A tyrosine at the end of a helix stands out in this site, with several antibody loops gathered around it. It belongs to the target, a helix-hairpin-helix DNA-binding motif class 1 domain-containing protein from Colwelliaceae. Every structure and binding outcome here comes from computational prediction, not measurement.

Target sequence: MKILQPSLLAFALALTPALTTAYANETAAENKQSVEMRVNLNKASATQLSSLKGIGMKKAAAIIEYRDSYGPFKSVAELTNVKGIGEKFLAKNKEYLTL

Starting antibody Fv: VH: QVQLVESGGGVVRPGRSLRLSCAASGFTFSNYRDNWVRQAPGKGLEWVAYIQKIPAREYYRDSVKGRFTISRDDSKNTLYLQMNSLRTEDTAVYYCARSEEPDPDTTFPHHNLDVWGLGTTVTVSS VL: DIVMTQSPLSLSVTPGEPASISCRSSQSLVSYFGVNKLDWYLQKPGHSPQLLIYLASTRDSGVPDRFSGSGSGTEYTLKISRVEAEDVGVYYCMQNRGYLLTFGQGTKLEIK

This is the structural model for those sequences.
């Protein structure tokens, strides 16, 4: 029996932010009028994360490093474990975030 | 001073259960990721599972998922591995190993296994 | 899973001579902040494993300076500048770039 899916959980980690961003931007433009813009914490690129108010590239990189090191976020509230992200940020932004 | 001591190994038949314990002394488990690593006779090291408190996570290698359960009792400063539905390929020395707590600086979270126990032997045979 | 491949699997060295052990990963071990998430461990005969090197090149406390680690991306090397009798054992690399850990298959070091 071949093991063909050993790295599935890490799959998003291997994608370059630029390629993911280009694809995501095209898809988002198509859905702009029918769906609220919510950012997926477990799939978003650094660029997509940095589009949120109060998240620059440094915080976006910290979010990605956190999920690479500890695995997928289990709740949006878990963001407060990421350096530089506190409960005030979470309260303001949680409606724009999803898993 | 800092020590991990495993116990609960033994000889059992396939399909049976064992519970391994790892007692820590000289430090408390509450601040660190805690691991089980095994080594089959004449073979290399194989990570089995770890548990960590913050963020709360339990992870298992695929071959033991659903059969093994890692847990920790902070009041006893003890790590456990409940091993159900044991198979002959689970035969190994089982080590408890502490991961060094990551620096809160995002530039170098590292989880190296800095303290190891002496191991306890599990033999699964008919 | 990230597959770790060591070479050689066995190595016999004259005392005082250098040794070099390779570790290759199936994907990059470089974190988003440029840190190499690779450790080296030594298991001496009859003993538990012990940490030697972490973050590819940082020696653990008490590890002699004849041990050095290097590499980046998918290729890593452990070097021993002058092998001593106490260096006998099996050397393992381990990645912690992902949240699921994997070891290399080990390199047995023996003295001629």
């Amino acid at each position: 029996m071949k093991i063909l899916q050993p790295s599935l959980l890490a799959f998003a980690l291997a994608l370059t932010p630029a390629l993911t961003t280009a694809y995501a931007n095209e898809t988002a433009a198509e859905n702009k009028q029918s769906v609220e813009m919510r950012v997926n914490l477990n799939k978003a690129s650094a660029t997509q994360l940095s589009s949120l108010k109060g998240i620059g590239m440094k915080k976006a990189a910290a979010i990605i490093e956190y999920r690479d090191s500890y695995g997928p976020f289990k709740s949006v509230a878990e963001l407060t474990n990421v350096k530089g992200i506190g409960e005030k940020f979470l309260a303001k932004n949680k409606e724009y975030l999803t898993l | 001073q800092v020590q991990l001591v495993e116990s609960g190994g033994g000889v059992v038949r396939p399909g049976r259960s064992l519970r391994l314990s790892c007692a820590a002394s000289g430090f408390t488990f509450s601040n660190y990721r805690d691991n089980w690593v095994r080594q089959a006779p004449g073979k290399g090291l194989e990570w089995v599972a770890y548990i960590q408190k913050i963020p709360a996570r339990e992870y298992y290698r695929d071959s033991v998922k659903g059969r093994f359960t890692i847990s920790r009792d902070d009041s006893k400063n003890t790590l456990y591995l409940q091993m159900n539905s044991l198979r002959t390929e689970d035969t190994a020395v089982y080590y408890c190993a502490r991961s060094e707590e990551p620096d809160p600086d995002t530039t170098f979270p590292h989880h190296n296994l800095d303290v190891w126990g002496l191991g306890t032997t599990v033999t699964v045979s008919s | 899973d990230i597959v770790m491949t060591q070479s050689p699997l066995s190595l016999s060295v004259t005392p005082g001579e250098p040794a070099s052990i390779s570790c290759r990963s199936s994907q990059s071990l470089v974190s988003y902040f440029g840190v190499n998430k690779l450790d080296w461990y030594l298991q001496k005969p009859g003993h538990s494993p012990q940490l030697l090197i972490y973050l590819a090149s940082t020696r653990d406390s008490g590890v002699p300076d004849r041990f050095s680690g290097s590499g980046s991306g998918t290729e890593y090397t452990l070097k021993i500048s002058r092998v001593e009798a106490e260096d006998v054992g099996v050397y393992y690399c381990m990645q912690n770039r992902g949240y699921l850990l994997t070891f290399g298959q080990g390199t047995k070091l023996e003295i001629k």

Binder residues carry HC (heavy chain) or LC (light chain), and unprefixed residues are the target's. Numbering is sequential along each chain. At the start, HC Gln52, HC Pro55, HC Tyr59, HC His111 and LC Tyr99 surround the target's Tyr70, while Glu65, Asp68 and Glu78 pair with basic binder residues. Each mutant is built on and compared with the baseline, the best design so far, which changes only where stated.

## Mutant 1: HC 109

HC p.Pro109Ile replaces a CDR-H3 proline that only grazes Ser69. The substitution is predicted to leave the binder holding the target more tightly, and it enters the baseline. Isoleucine lies against Glu65, Ser69 and Tyr70, and its backbone hydrogen-bonds to Glu65, while LC Tyr32 loses its own backbone bond there. The gain probably comes from a branched side chain covering more of the helix.

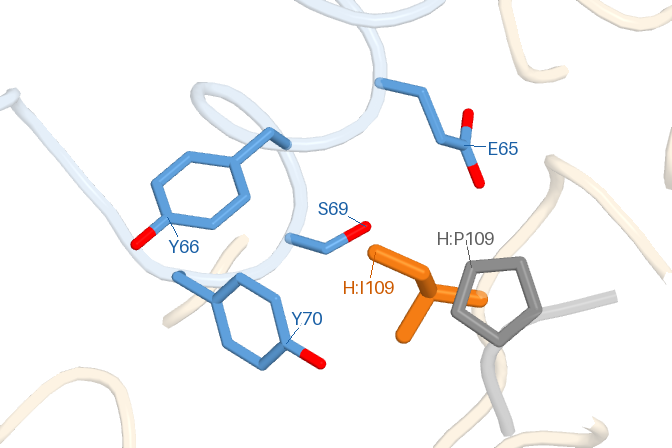
HC p.Pro109Ile, with the old side chain gray, the new one orange, and target Glu65, Tyr66, Ser69 and Tyr70 blue. Each close-up shows one of several predicted models, with close polar atoms joined by dashes; the description keeps to bonds found in a majority of the models.

## Mutant 2: HC 108

HC p.Phe108Tyr adds a hydroxyl to a CDR-H3 ring that scarcely reaches Glu65. Effect on affinity: none expected. Tyrosine makes the same marginal contact, so the hydroxyl apparently finds no useful partner.

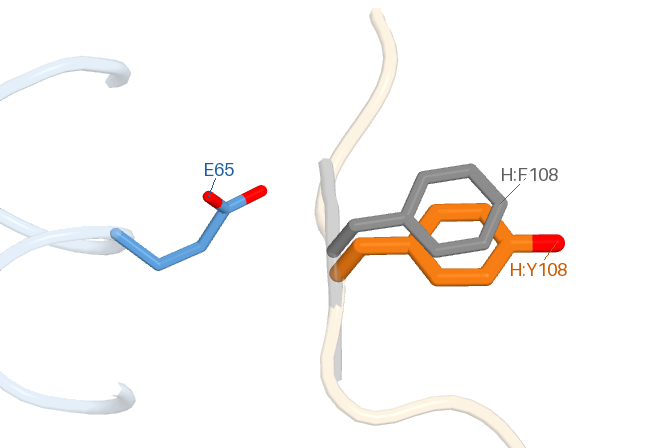
HC p.Phe108Tyr beside target Glu65.

## Mutant 3: HC 57

HC p.Arg57Trp replaces a CDR-H2 arginine that hydrogen-bonds to the backbone of Tyr70 and Pro72, rests on Lys74 and forms a salt bridge with Glu78. Per the model, affinity probably falls sharply. Tryptophan keeps only the Lys74 contact, although HC Pro55 now meets Glu78. A neutral ring seems unable to replace arginine's charge and multiple hydrogen-bond donors.

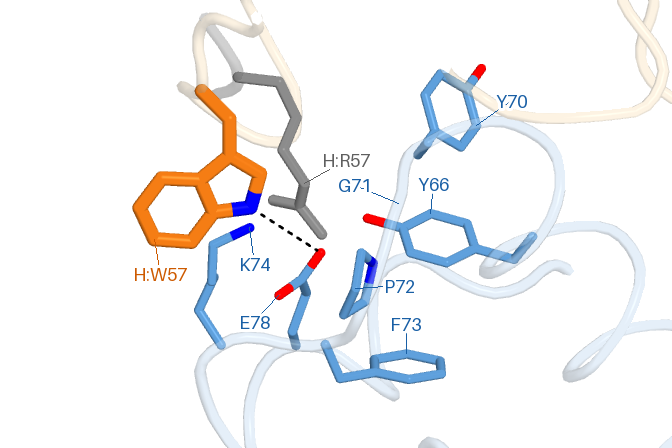
HC p.Arg57Trp with target Tyr70, Pro72, Lys74 and Glu78.

## Mutant 4: HC 50

HC p.Tyr50His alters a CDR-H2 residue in glancing contact with Ser69. For this variant, we'd expect binding to be much weaker than the baseline's. Histidine has no stable target contact. Hydrogen bonds from HC Arg33 to Ser69, HC Pro104 to Lys83 and HC Ile109 to Glu65 disappear, while LC Tyr32 regains its Glu65 bond. The tyrosine may support neighbouring loops more than it binds directly.

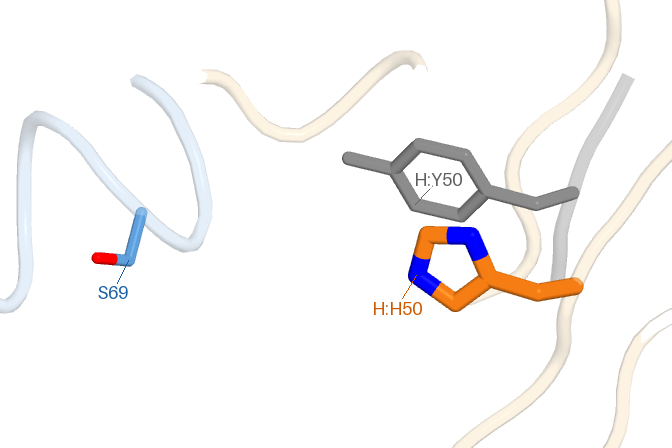
HC p.Tyr50His near target Ser69.

## Mutant 5: LC 32 and LC 99

LC p.Tyr32Leu comes with LC p.Tyr99Trp. The first tyrosine, in CDR-L1, touches Ala46, Ala61 and Ile64. The second, in CDR-L3, covers Tyr70, Gly71 and Pro72 and shares a backbone-to-backbone hydrogen bond with Asp68. Predicted summary for the pair: a neutral change. Leucine loses Ala46, while tryptophan keeps the old contacts and adds packing against Asp68. Both may be tolerated, or their effects may cancel.

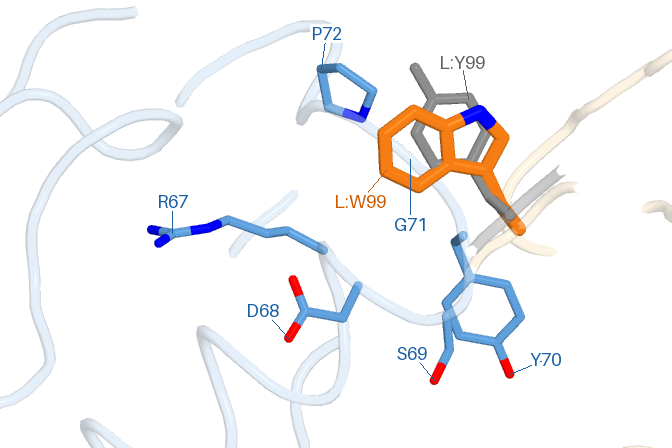
LC p.Tyr99Trp with target Asp68, Tyr70, Gly71 and Pro72.

## Mutant 6: HC 108

HC p.Phe108Asn swaps the ring brushing Glu65 for a small amide. Under this substitution, computed affinity holds steady. Asparagine makes no lasting contact. The backbone bonds from HC Pro104 to Lys83 and HC Ile109 to Glu65 drop out, as does LC Tyr32's contact with Ala46, suggesting that none is essential.

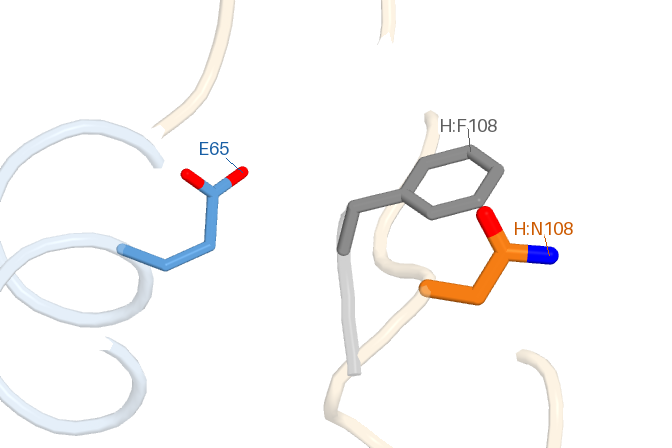
HC p.Phe108Asn near target Glu65.

## Mutant 7: HC 55

HC p.Pro55Tyr enlarges a CDR-H2 residue nestled against Tyr66 and Tyr70. This probably leaves the modelled binder holding the target less tightly. Tyrosine instead touches Glu78 and hydrogen-bonds to Asn81. Contacts around Tyr70 reshuffle, and HC Arg57 loses both bonds to the target backbone. The compact proline likely keeps that arginine well placed.

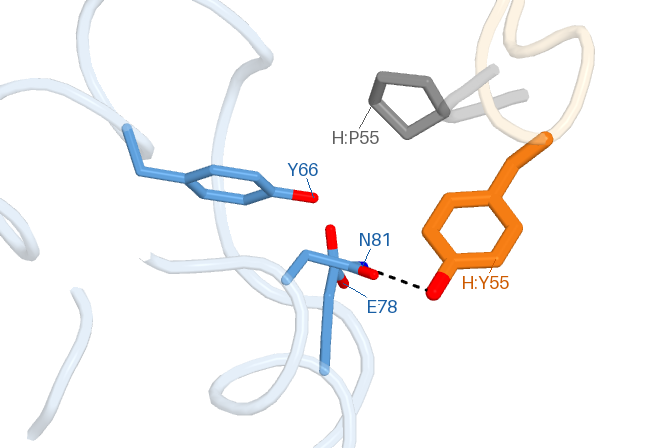
HC p.Pro55Tyr with target Tyr66, Glu78 and Asn81, the old binder overlaid on the new pose.

## Mutant 8: LC 97

LC p.Arg97Asn shortens a CDR-L3 residue that lies against Asp68 and forms a salt bridge with it. Expected effect on affinity: detrimental. Asparagine hardly reaches Asp68. With no other contacts changing, the lost charge pairing and reach are the likely cause.

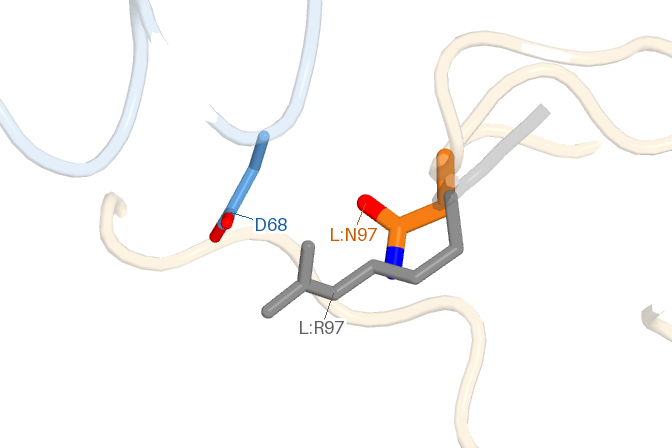
LC p.Arg97Asn beside target Asp68.

## Mutant 9: HC 108

HC p.Phe108Arg puts a positive charge where phenylalanine skims Glu65. Per the model, this probably does not alter affinity. Arginine finds no steady partner. HC Pro102 gains contact with Tyr70, while HC Ile109 lets go of Glu65 and HC Pro104 of Lys83. The side chain at HC 108 appears to contribute little.

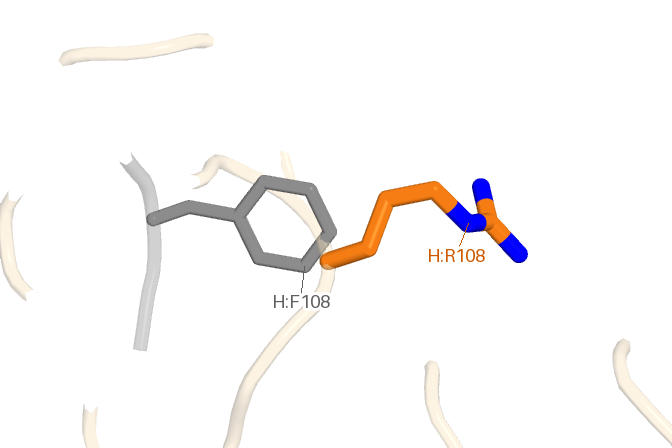
HC p.Phe108Arg, the old binder overlaid on the new pose, with no target residue close enough to draw.

## Mutant 10: HC 107

HC p.Thr107Asp changes a CDR-H3 threonine in faint contact with Glu65 and Lys83. We'd expect this variant to bind more strongly than the baseline, and it is carried forward. Aspartate forms salt bridges with Lys58 and Lys83. A negative charge plausibly suits this basic patch better than a neutral hydroxyl does.

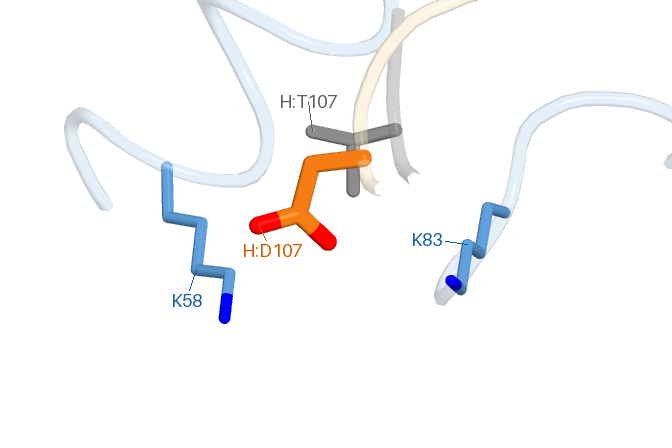
HC p.Thr107Asp with target Lys58 and Lys83.

## Mutant 11: HC 108 and LC 32

HC p.Phe108Tyr is paired with LC p.Tyr32Ala. In the baseline, HC Phe108 grazes Glu65 and LC Tyr32 rests on Ala46 and Ala61. Predicted summary: an improvement, and both join the baseline.

HC Tyr108 remains peripheral. LC Ala32 fits against Ala61, Ile64 and Glu65, with a backbone hydrogen bond to Glu65. LC Ser31 gains a bond to Glu65 too, while HC Asp107 loses its Lys83 bridge. The small alanine may let CDR-L1 settle closer to the helix. The neutral result for HC p.Phe108Tyr on an earlier baseline supports this reading, though alanine is not tested alone.

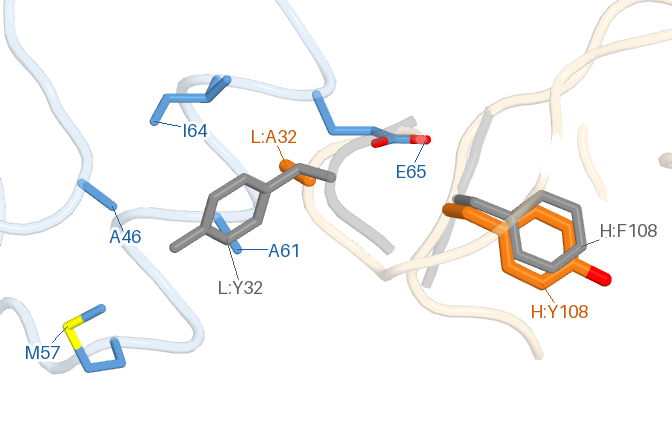
LC p.Tyr32Ala and HC p.Phe108Tyr with target Ala46, Ala61, Ile64 and Glu65.

## Mutant 12: HC 33 and LC 97

HC p.Arg33Leu and LC p.Arg97Gly remove two arginines: one in CDR-H1 bonded to the Ser69 backbone, the other paired with Asp68. Under these substitutions, predicted affinity drops steeply. The complex cannot be modelled reliably, so the new contacts are unknown. Losing two polar anchors is a plausible cause, but their shares cannot be separated.

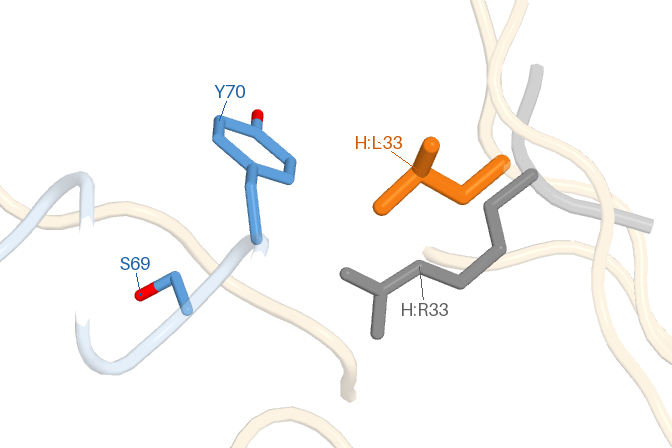
HC p.Arg33Leu with target Ser69 and Tyr70.

## Mutant 13: HC 57 and LC 33

HC p.Arg57Tyr accompanies LC p.Phe33Leu. The arginine engages Tyr70, Pro72, Lys74 and Glu78, and the CDR-L1 phenylalanine covers Ala61, Ala62 and Glu65. The pair is predicted to leave the binder holding the target far less tightly.

Tyrosine hydrogen-bonds to Glu78 and the backbone of Pro72 and Lys74, but lacks the salt bridge and the Tyr70 bond. Leucine loses Ala62. As with tryptophan at HC 57, the missing charge may matter, though either substitution could contribute.

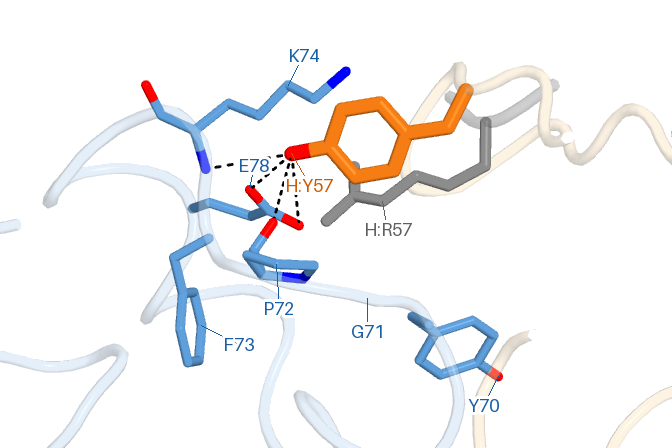
HC p.Arg57Tyr with target Tyr70, Pro72, Lys74 and Glu78.

## Mutant 14: HC 109

HC p.Ile109Pro restores proline where isoleucine now spans Glu65, Tyr66, Ser69 and Tyr70 and makes a backbone bond to Glu65. Expected effect on affinity: strongly detrimental. Proline only brushes Ser69 and Tyr70. HC Thr106 loses its bond to Lys83, HC His111 its Tyr70 contact, and LC Ser31 its Glu65 bond. Proline cannot donate a backbone hydrogen bond, but mutants 6 and 9 tolerate losing the bond at this position, so packing and loop shape probably matter more.

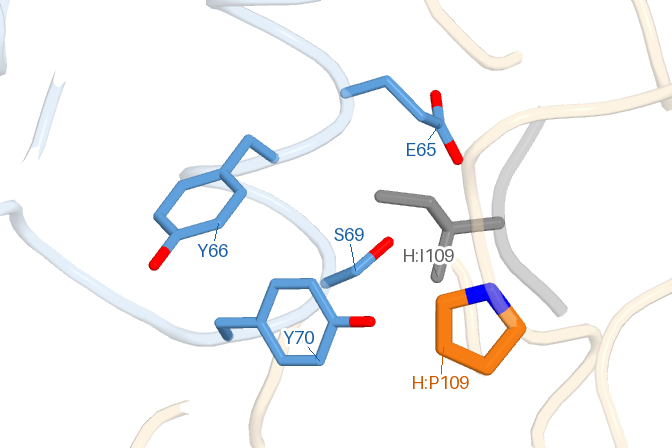
HC p.Ile109Pro with target Glu65, Tyr66, Ser69 and Tyr70.

## Mutant 15: HC 111

HC p.His111Phe exchanges a CDR-H3 ring that leans on Tyr70. Per the model, affinity probably stays the same. Phenylalanine keeps that contact, and LC Lys37 gains a hydrogen bond to Ser69. Either ring seems adequate here.

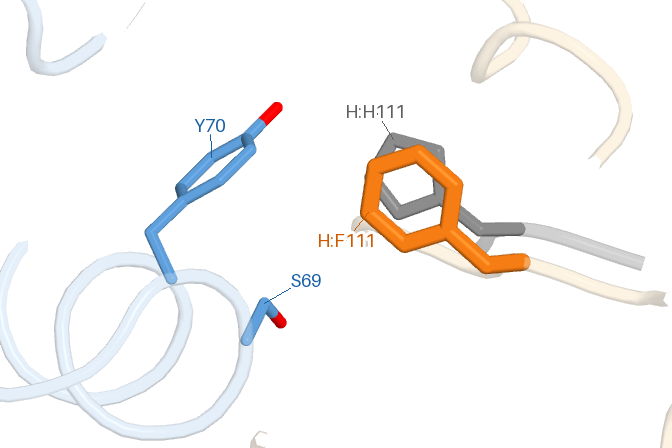
HC p.His111Phe with target Ser69 and Tyr70.

## Mutant 16: LC 31

LC p.Ser31Val replaces the CDR-L1 serine hydrogen-bonded to Glu65. For this variant, we'd expect far weaker binding than the baseline's. No trustworthy arrangement of the complex emerges, so new contacts cannot explain the result. Valine lacks the hydroxyl, and its branching may crowd the loop.

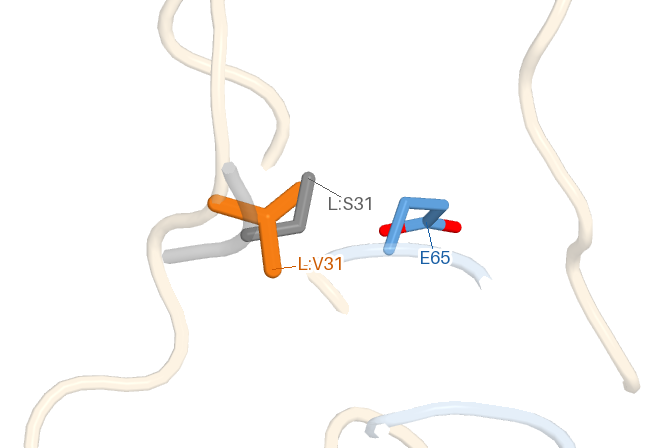
LC p.Ser31Val with target Glu65.

## Mutant 17: LC 99

LC p.Tyr99Met replaces the tyrosine that covers Tyr70, Gly71 and Pro72 and bonds to the Asp68 backbone. Predicted summary: a setback. Methionine retains only Gly71 and Pro72, and HC Tyr59 also loses its packing against Tyr70. Since tryptophan preserves the contacts in mutant 5, this turn likely favors a broad aromatic surface.

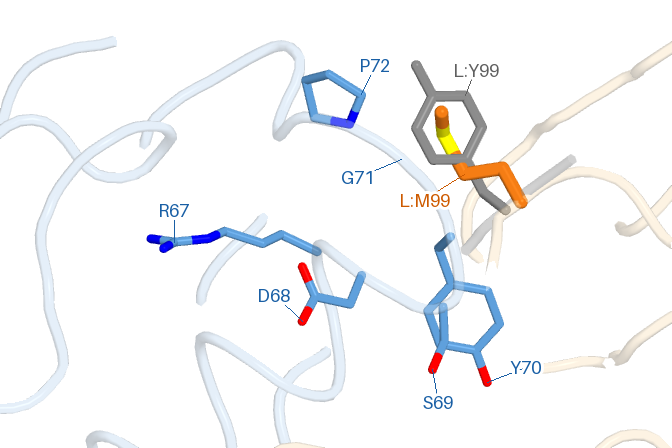
LC p.Tyr99Met with target Asp68, Tyr70, Gly71 and Pro72.

## Mutant 18: HC 33

HC p.Arg33His changes the arginine that hydrogen-bonds to the Ser69 backbone. Under this substitution, modelled affinity goes down. Histidine merely skims Tyr70, and HC Arg57 loses its bond to that residue. New links from HC Gln52 to Tyr70 and HC Asp107 to Lys83 apparently do not compensate. Histidine is probably too short to stand in for arginine.

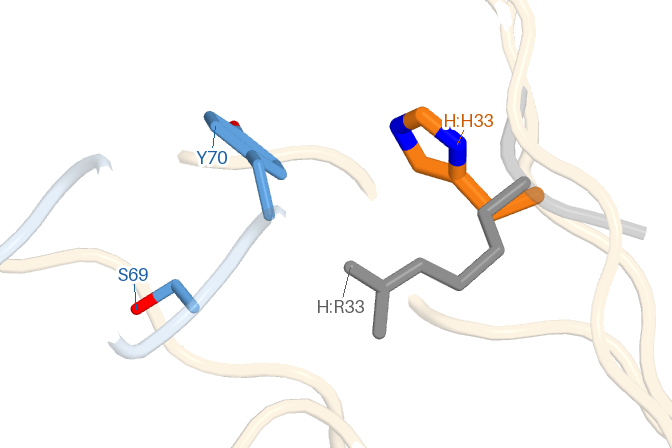
HC p.Arg33His with target Ser69 and Tyr70.

## The final baseline

The best design is mutant 11, which carries HC p.Thr107Asp, HC p.Phe108Tyr, HC p.Pro109Ile and LC p.Tyr32Ala. Its predicted binding is far better than the starting design's, and its interface is modelled with confidence.

Final sequence: VH: QVQLVESGGGVVRPGRSLRLSCAASGFTFSNYRDNWVRQAPGKGLEWVAYIQKIPAREYYRDSVKGRFTISRDDSKNTLYLQMNSLRTEDTAVYYCARSEEPDPDTDYIHHNLDVWGLGTTVTVSS VL: DIVMTQSPLSLSVTPGEPASISCRSSQSLVSAFGVNKLDWYLQKPGHSPQLLIYLASTRDSGVPDRFSGSGSGTEYTLKISRVEAEDVGVYYCMQNRGYLLTFGQGTKLEIK

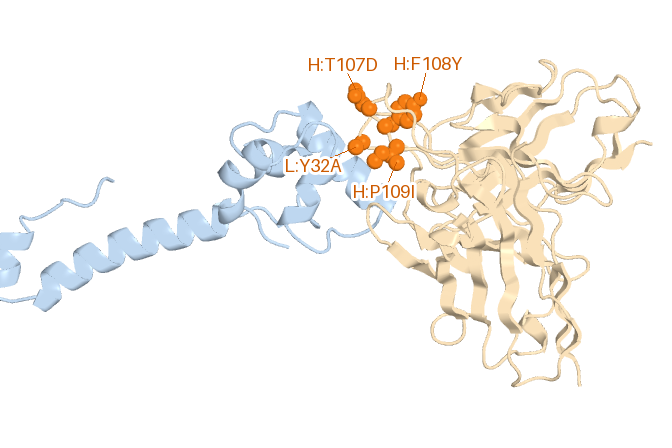
The whole final complex, with the target pale blue, the binder pale orange and side chains that differ from the start as orange spheres.

Around the target's Tyr70, the predictions favor close packing: a branched hydrophobic isoleucine at HC 109, a compact proline at HC 55 and an aromatic ring at LC 99. Histidine or phenylalanine serves at HC 111, and tyrosine at HC 50 appears to give indirect support.

They also favor matched charges and hydrogen bonds. Arginines at HC 33 and HC 57 reach the target backbone where the helix ends. HC Arg57 pairs with Glu78, LC Arg97 with Asp68, and HC Asp107 with Lys58. Near Glu65, the preferred arrangement is a small polar serine at LC 31 and probably a small residue at LC 32, alongside LC Phe33 and LC Lys37. HC 108 accepts aromatic, polar and basic side chains alike.

The predictions argue against replacing those three arginines, and against proline at HC 109, a bulky ring at HC 55, histidine at HC 50, valine at LC 31 and methionine at LC 99.